# Mutating a nanobody against a Microbacterium RidA family protein

The target was a RidA family protein from Microbacterium: MDIDIIAPDHESPEEGSFSPAMRAGGWVFTSGQVGERTNGTVPESFPDEVELALDNLESVLAAAGSDLAHVMRIEVILADMSDFAAMNEVYRKRMSAPRPARYTHGSALAPGYRVEFVATAVVVD

The starting nanobody (VHH), numbered sequentially rather than by an antibody scheme: EVQLVESGGGLVQTGDSLRLSCAASGSGVSGLNMAWFRQAPGKQRELVARVTYLGETDYADFAKVRFTISRDTAKQTVYLQMSSLRPEDTAVYYCAVHNRYQGYWGQGTQVTVSS

Predicted complex (target, then binder):
């Protein structure tokens, strides 16, 4: 089974601690995706941070030959579970039905991030 | 390993200014963002300001006018210049260095603003 390392053009797996995604056997496994802009800043508003985290997830999935519609399982980590409803509002707009299996929990994230998404997806085709 | 040394906190009066410093040392610190957070009693820790490894800045809304973050890349030291301090700014202020995957926290420095 061939294993493909998926990385954006501006990022090398050897320069980071992990690959943005790994692909094998028609399956895609993403790293955790947070709502960070390419310049390292994070949106002030939590809903905008969620939107950006999903944009970043979508970008990594696209690089792997997948998309949000082919996500089978998604894990959502919230820095504060009181943000669940606000996260879910954005999520429901971005993820079309039928939506993936989902697990959501609260945990510390790196300083200044409030949401993180991890996806397992299938390649389109 | 990353080490953080914070200084500059104290007791001040409403309307005063303070400058906080945090010196970071360790491998890879130049590639990390540097930030100040604060935590008042009974409240969640909240971002005050961040300066990224690319030099871009983020501010919380309450800080945009009164606080300025800066970074000395030669010393890997982050500063928070706080002006027009108010009693609601009373908190423990924490230095952090981080990227999107990991972070290191300072021990915190108390800022108390009396009315």
């Amino acid at each position: 089974m061939d294993i493909d390392i998926i990385a954006p053009d501006h990022e090398s797996p050897e320069e980071g601690s992990f690959s943005p995604a790994m692909r094998a056997g028609g399956w895609v496994f993403t790293s955790g995706q947070v709502g960070e802009r390419t310049n390292g800043t994070v949106p002030e508003s939590f809903p905008d941070e969620v939107e950006l985290a999903l944009d970043n997830l979508e970008s990594v999935l696209a690089a792997a030959g997948s998309d949000l519609a082919h996500v089978m399982r998604i894990e959502v980590i919230l820095a504060d579970m009181s943000d669940f409803a606000a996260m879910n509002e954005v999520y429901r707009k971005r993820m079309s039905a039928p939506r993936p299996a989902r697990y959501t929990h609260g945990s510390a994230l790196a300083p200044g991030y409030r949401v993180e998404f991890v996806a397992t997806a299938v390649v389109v085709d | 390993e990353v080490q953080l040394v914070e200084s500059g906190g104290g007791l001040v009066q409403t309307g005063d200014s303070l400058r906080l410093s945090c010196a970071a040392s360790g491998s890879g610190v130049s590639g990390l963002n540097m930030a100040w957070f604060r935590q008042a009693p009974g409240k969640q820790r909240e971002l005050v300001a961040r300066v990224t490894y690319l030099g871009e800045t983020d501010y919380a809304d309450f800080a945009k006018v009164r606080f300025t973050i800066s970074r000395d890349t030669a010393k890997q030291t982050v500063y928070l210049q706080m002006s027009s301090l108010r009693p609601e700014d009373t908190a423990v202020y924490y230095c952090a260095v981080h990227n999107r995957y990991q972070g290191y926290w300072g021990q915190g420095t108390q800022v108390t603003v009396s009315s």

All structures and binding effects described here were predicted by computation, and none was measured in a laboratory.

## Design 1: Y101E

Y101E, in CDR3, was computed to be favorable relative to the starting nanobody. The tyrosine had rested against target F18, and the glutamate kept that contact, while the neighboring binder residue R100 now reached F18 as well. An aromatic ring was apparently unnecessary here, perhaps because a slimmer side chain let the loop settle closer. This design became the running best.

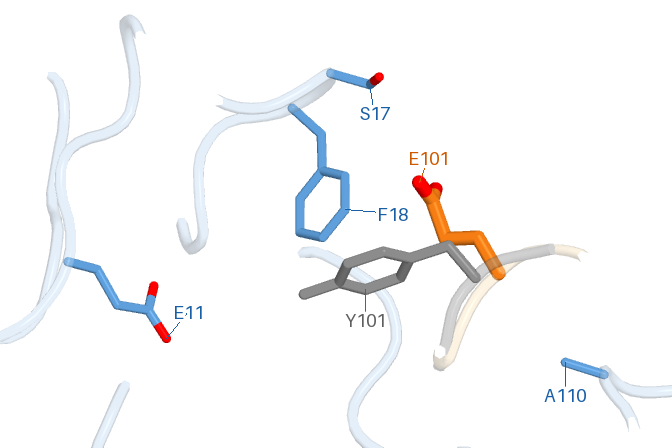
Y101E beside target E11, S17, F18 and A110, with the old side chain in gray, the new one in orange and target residues in blue. Here and below, any dashes link polar atoms that lie close in one sampled model; the text goes by what most predictions agree on, which may be fewer bonds.

## Design 2: T52I

With T52I in CDR2, predicted affinity decreased. Threonine had hydrogen-bonded to the backbone of target N39 and lain against G40 and T41, whereas isoleucine kept only G40. Binder R50 also lost target V42, and binder L54 lost target N39. Exposed loop backbone probably suited a small hydroxyl-bearing side chain better than a bulkier hydrocarbon, and T52 stayed.

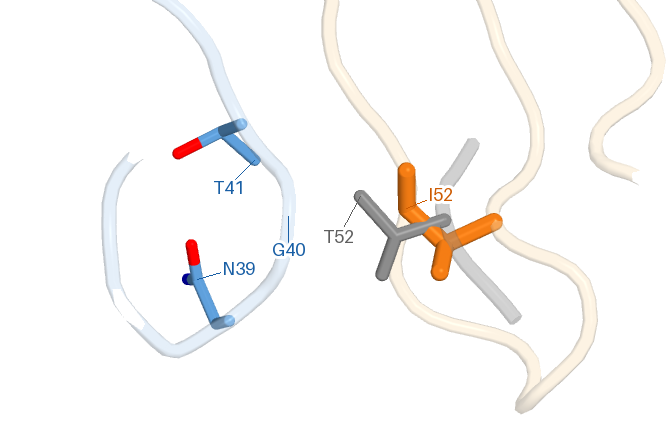
T52I with target N39, G40 and T41.

## Design 3: Y59F, H98Y and R100K

Combining Y59F in CDR2 with H98Y and R100K in CDR3 gave a design that ranked better than the running best. Binder position 59 only grazed target E44, before and after. Y98 kept the histidine's contacts with target P111 and Y113 but gave up its hydrogen bond to the P111 backbone. K100 stayed against target V34, trading the arginine's contacts with F18 and Y113 for one with E36.

Next door, binder E101 gained a contact and a hydrogen bond with target S17, whose hydroxyl is a natural partner for a carboxylate. CDR3 may have found a better overall fit, although no single mutation could be credited. All three were carried forward.

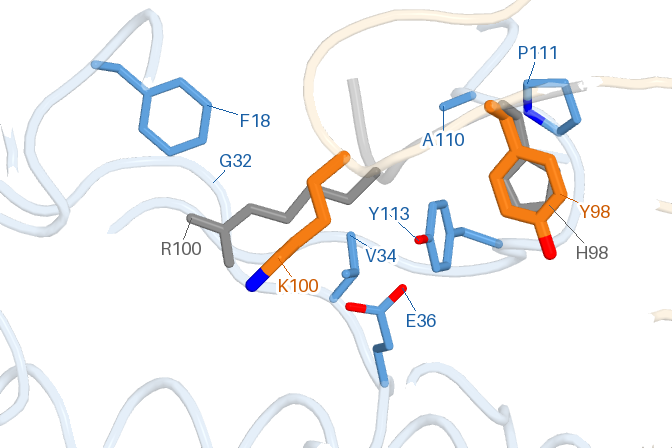
R100K and H98Y among target F18, G32, V34, E36, A110, P111 and Y113.

## Design 4: N33H and L54Q

Computed binding went up with N33H in CDR1 and L54Q in CDR2. Like the asparagine, H33 only brushed target E36, G40 and Y113. Q54 replaced the leucine's contact with target N39 by a light touch on T38 and N39. Elsewhere, binder Y98 gained target G112, and binder T52 lost target T41. Glutamine plausibly suited this polar loop, but these modest shifts did not clearly explain the gain or assign it to either mutation. Both joined the running best.

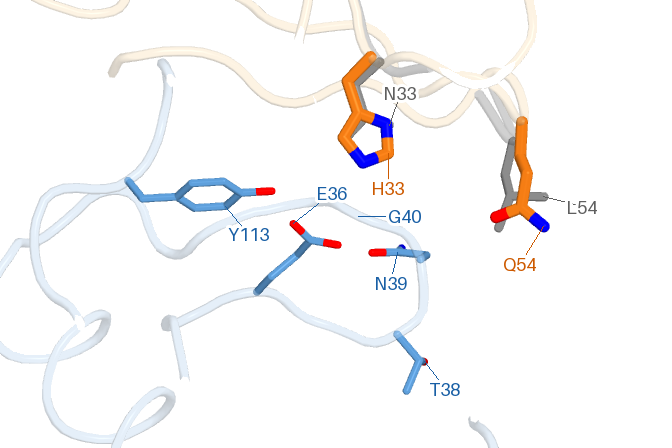
N33H and L54Q near target E36, T38, N39, G40 and Y113.

## Design 5: D58V and Y98F

Pairing D58V in CDR2 with Y98F in CDR3 was computed to be strongly unfavorable. Valine still met target T41 but could not make the aspartate's hydrogen bond to the V42 backbone. Phenylalanine kept target P111 and Y113 and lost G112. New contacts from binder H33 to target G40 and binder T52 to target T41 did not compensate, nor did a salt bridge between binder K64 and target E44. Each mutation removed a polar group, and either loss could have mattered. Neither was kept.

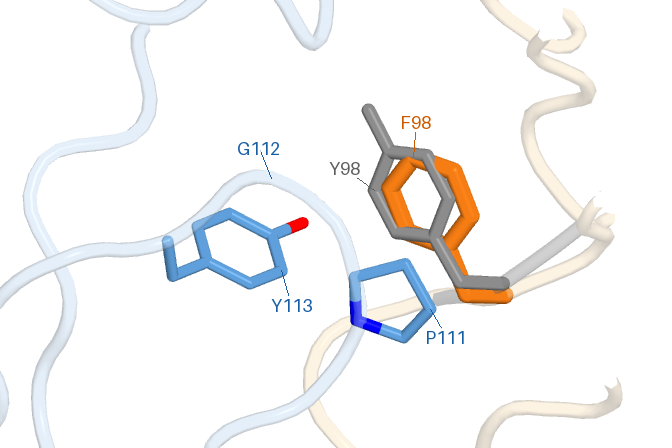
Y98F with target P111, G112 and Y113.

## Design 6: H33R, D58F and Y98F

The design carrying H33R, D58F and Y98F, one mutation in each CDR, ranked far worse and was dropped. It could not be placed reliably on the target, so its contacts were unknown. Chemically, it lacked both the carboxylate that had bonded to the backbone of target V42 and the hydroxyl of binder Y98, and it added bulk at binder positions 33 and 58. Any of these changes might have contributed.

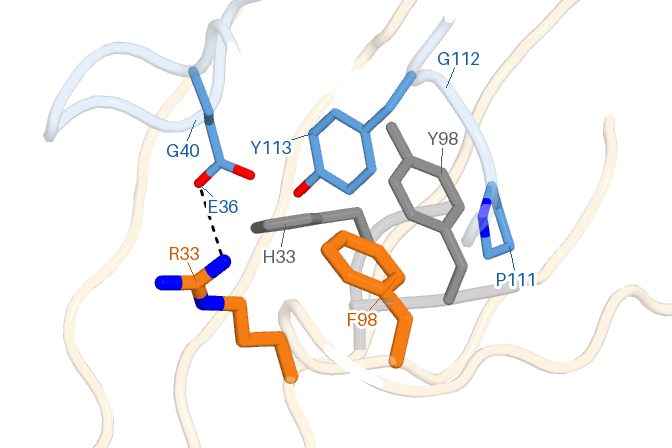
Y98F and H33R with target E36, G40, P111, G112 and Y113.

## Design 7: Y98W

Predicted affinity decreased sharply with Y98W alone. Locally, this CDR3 tryptophan looked comfortable: it lost target G112 but stayed against P111 and Y113, adding hydrogen bonds to Y113 and the P111 backbone. Farther away, however, binder D58 lost its bond to the backbone of target V42, binder D61 lost target E44, and binder K100 lost target V34. The larger ring may have shifted the whole nanobody, gaining local bonds at the expense of distant ones. Y98 was retained.

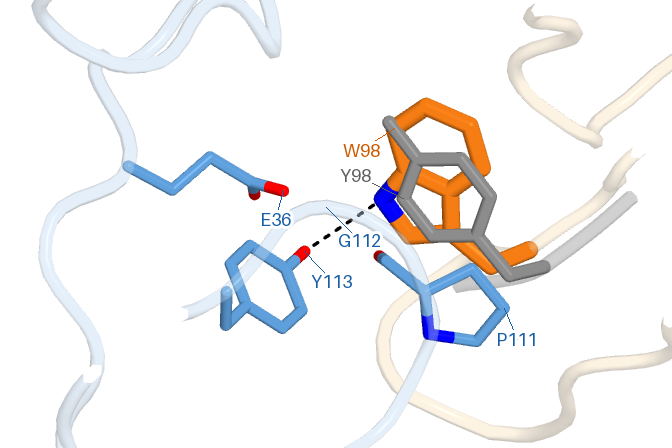
Y98W beside target E36, P111, G112 and Y113.

## Design 8: Y98W and E101F

Together, the CDR3 mutations Y98W and E101F ranked far worse than the running best, and no dependable binding geometry emerged. Binder E101 had lain along target G16, S17 and F18, hydrogen-bonding to both the backbone and side chain of S17, which a phenyl ring cannot do. Since Y98W had been strongly unfavorable by itself, any added cost of E101F remained unknown. Both were discarded.

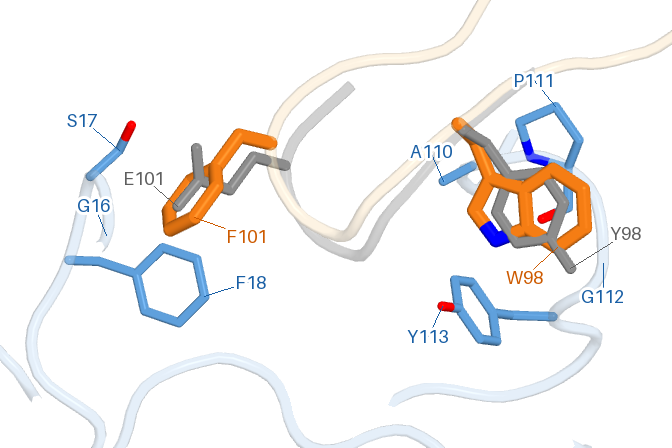
E101F and Y98W laid onto the earlier design's pose, with target G16, S17, F18, A110, P111, G112 and Y113.

## Design 9: H33T

H33T, in CDR1, brought computed binding down. The histidine had made only glancing contacts with target E36, G40 and Y113, and threonine made no persistent contact at all. The shorter side chain probably fell out of reach, which suggested that even those light contacts were useful. The running best kept H33.

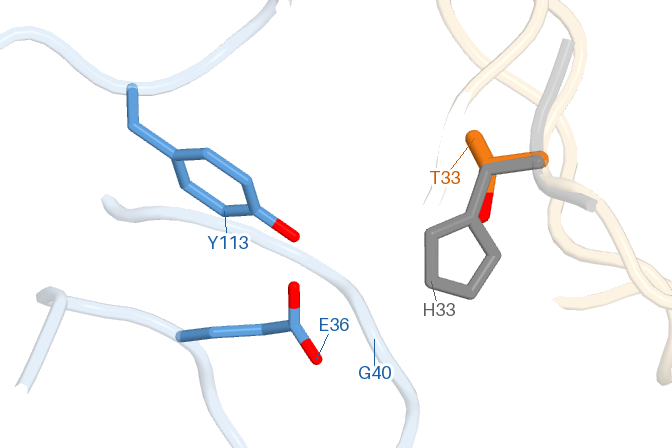
H33T near target E36, G40 and Y113.

## Design 10: G28D, T52S and Y98H

The combination of G28D in CDR1, T52S in CDR2 and Y98H in CDR3 was computed to be unfavorable. Binder position 28 had no lasting contact with the target in either form. S52 kept target G40 and made a hydrogen bond to the N39 backbone, and binder H33 also settled against G40. H98 held target P111 and Y113 and recovered the bond to the P111 backbone, but lost G112.

Meanwhile, binder E101 lost its contact and hydrogen bonds with target S17. That interaction had first appeared in the design that introduced Y98, so the tyrosine may have helped position CDR3, though neither design isolated the effect. None of the three was carried forward.

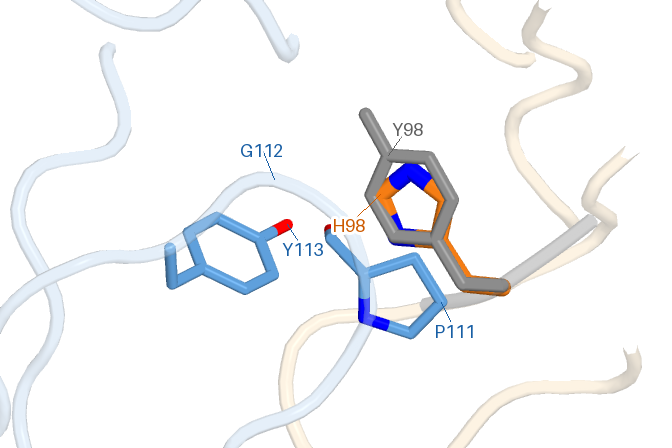
Y98H with target P111, G112 and Y113.

## Design 11: D58G

Computed binding went down steeply with D58G in CDR2. Removing the side chain erased both the contact with target T41 and the hydrogen bond to the V42 backbone. Binder D61 also lost target E44, and binder Y98 lost target G112. As in design 5, a salt bridge from binder K64 to target E44 appeared without rescuing the design. This single mutation pointed to D58 as an anchor, although glycine's flexibility may have added to the damage. The aspartate stayed.

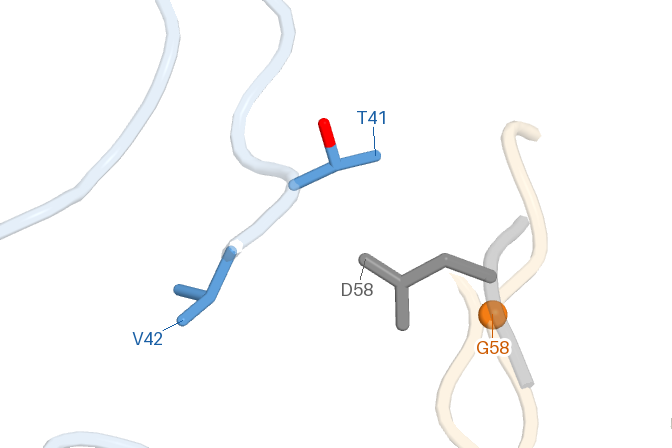
D58G beside target T41 and V42.

## Design 12: R50P

R50P, at the start of CDR2, ranked far worse and was not kept. Arginine had leaned against target V42, while proline only skimmed T41, and binder D58 lost its hydrogen bond to the V42 backbone. Proline has no backbone NH and fits poorly in a β-strand, so it probably distorted the support for D58 besides removing a direct contact.

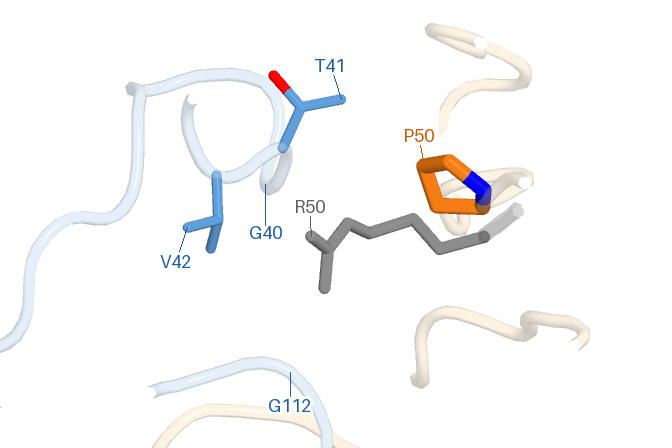
R50P with target G40, T41, V42 and G112.

## Design 13: E56T

Predicted affinity was essentially unchanged by E56T in CDR2. Glutamate had rested against target N39, and threonine made only faint contact with N39 and T41. The negative charge therefore seemed to contribute little at this position. The running best remained as it was.

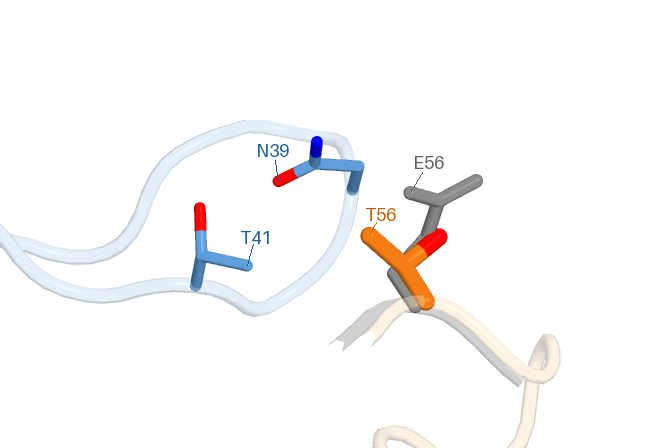
E56T near target N39 and T41.

## Design 14: T52I, D58E and A96F

With T52I and D58E in CDR2 and A96F in CDR3, predicted affinity decreased greatly. The modelled complex was too uncertain for new contacts to be read. Previously, binder T52 had met target G40, binder D58 had held target T41 and V42, and binder A96 had sat against target P111. T52I had already been unfavorable alone, and a phenyl ring at position 96 could have crowded P111, but the contributions could not be separated. All three were dropped.

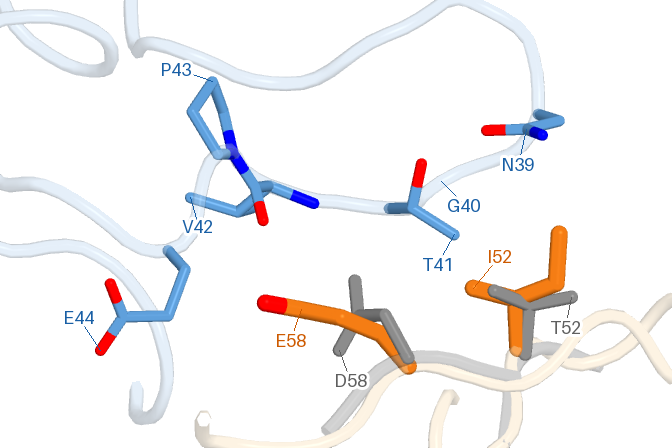
T52I and D58E laid onto the earlier design's pose, with target N39, G40, T41, V42, P43 and E44.

## Design 15: F59P

F59P, in CDR2, ranked about level with the running best. Both side chains were only marginally in touch with target E44. Binder Y98 lost target G112, and binder E101 lost its close contact and backbone hydrogen bond with target S17, though the bond to the serine side chain survived. The contacts did not explain why these losses cost so little. F59 was retained.

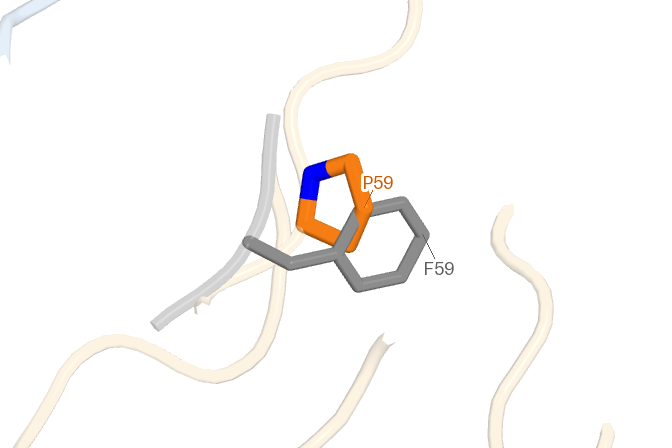
F59P, with no target residue close enough to be drawn.

## Design 16: D58S and Y98L

D58S in CDR2 and Y98L in CDR3 were together computed to be highly unfavorable, and the nanobody found no trustworthy placement. Serine may have been too short to reproduce the aspartate's bond to the backbone of target V42, while leucine lacked the flat ring that had covered target P111, G112 and Y113. Either could have been responsible, and neither was kept.

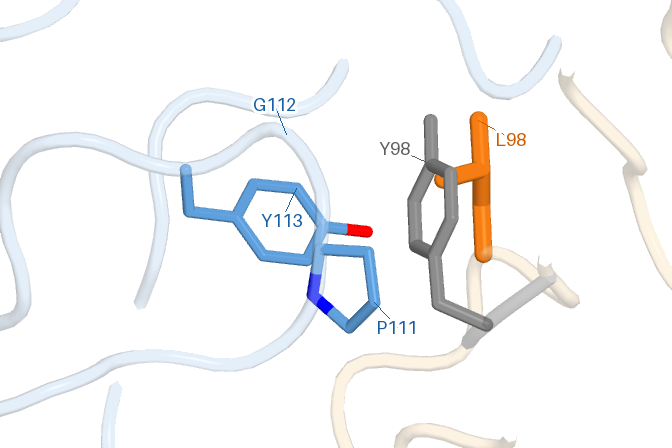
Y98L with target P111, G112 and Y113.

## Design 17: H33V and Q54S

When H33V in CDR1 was combined with Q54S in CDR2, computed binding went down a long way. Of the histidine's light contacts with target E36, G40 and Y113, valine kept only G40. Serine still brushed target N39 but no longer reached T38. Shortening position 33 had also been unfavorable in design 9, yet such small contact changes did not account for the size of this drop. The pair was discarded.

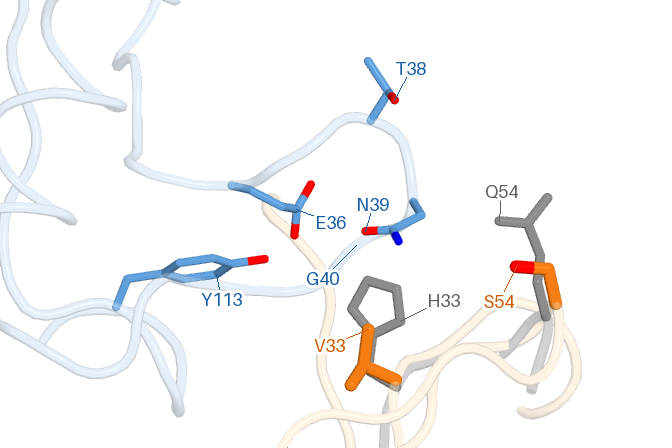
H33V and Q54S near target E36, T38, N39, G40 and Y113.

## Design 18: E56Y

Predicted affinity increased with E56Y in CDR2. Tyrosine lay against target N39, as glutamate had, and the gains appeared in its neighbors. Binder T52 picked up contacts with target N39 and T41, and binder Q54 formed a hydrogen bond to the backbone of target T38. Because removing the charge with threonine had made no real difference, the likelier explanation was that the broad ring helped seat CDR2 against this loop. This design became the running best.

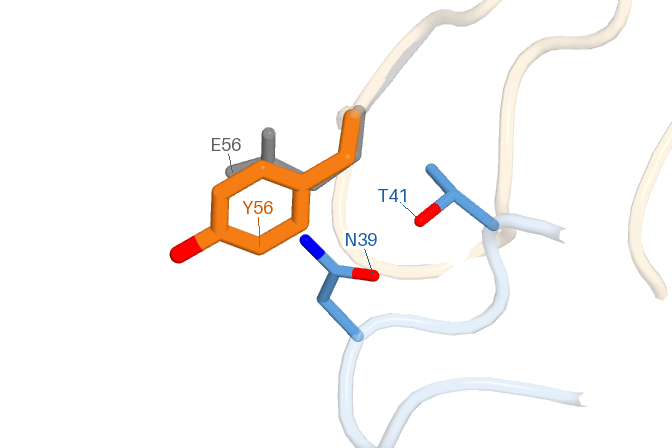
E56Y beside target N39 and T41.

## Design 19: D58E

D58E, in CDR2, ranked worse. Glutamate preserved the contact with target T41 and the hydrogen bond to the V42 backbone, and even added a salt bridge to target R37, so the contacts alone did not explain the decline. The extra methylene may have made the same backbone bond more strained or more costly to hold in place. D58 was kept.

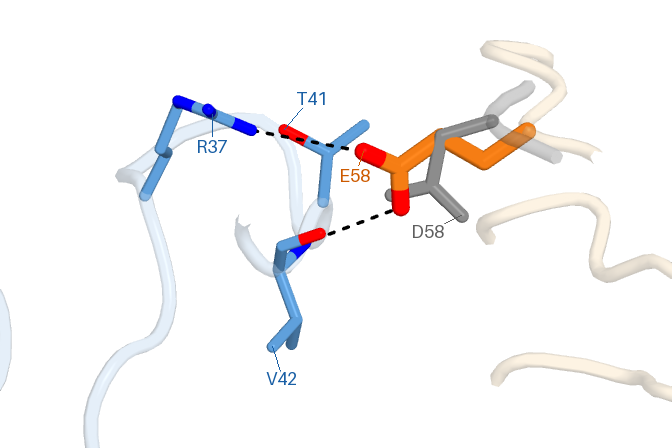
D58E with target R37, T41 and V42.

## N33H, L54Q, E56Y, Y59F, H98Y, R100K and Y101E together

Design 18 was the best overall and ranked far better than the starting nanobody: EVQLVESGGGLVQTGDSLRLSCAASGSGVSGLHMAWFRQAPGKQRELVARVTYQGYTDFADFAKVRFTISRDTAKQTVYLQMSSLRPEDTAVYYCAVYNKEQGYWGQGTQVTVSS

Its interface was predicted with confidence and lay on target loops. In this model, binder H33 hydrogen-bonded to target E36, binder R50 bonded to the backbone of target G112, and binder K100 formed a salt bridge with target E11. In the framework, binder Q44 kept its original hydrogen bond to target D80, and binder D61 remained close to the like-charged target E44.

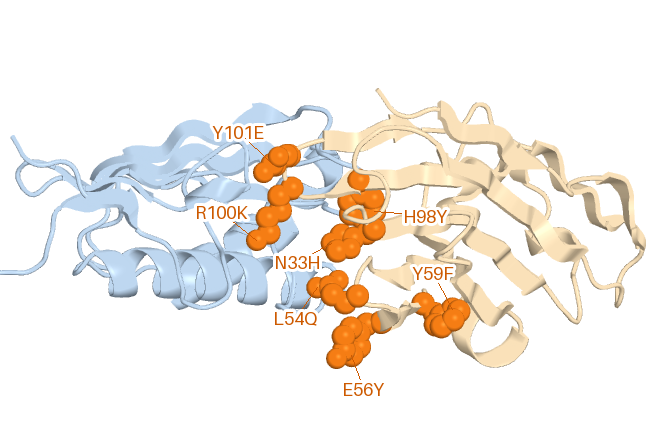
The whole final complex, with the target in pale blue, the binder in pale orange and the side chains that differ from the start as orange spheres.

## What the predictions favored against this target

Along the target loop from T38 to V42, the predictions favored binder side chains sized to hydrogen-bond with exposed backbone. Aspartate at 58 was the clearest case, since every design that replaced it ranked worse, even with glutamate. Around it, the preferred set was arginine at 50, a small polar threonine at 52, glutamine at 54 and tyrosine at 56, although the glutamine was never tested alone. Histidine at 33, within reach of target E36, was favored over shorter, branched residues.

At target P111, G112 and Y113, the favored surface was largely aromatic and nonpolar, with binder Y98 spanning the segment and binder F37, A96 and W105 gathered around the proline. Farther along CDR3, the best design placed a long, positively charged side chain at 100 by target E11 and V34, and a glutamate at 101 against target S17 and F18. Binder position 59 tolerated even proline.

The predictions argued against tryptophan at 98, proline at 50, isoleucine at 52 and any tested replacement of D58. An extra hydrogen bond or salt bridge did not by itself raise computed binding, and the highest-ranked design was one that kept CDR2 and CDR3 seated on their target loops at the same time.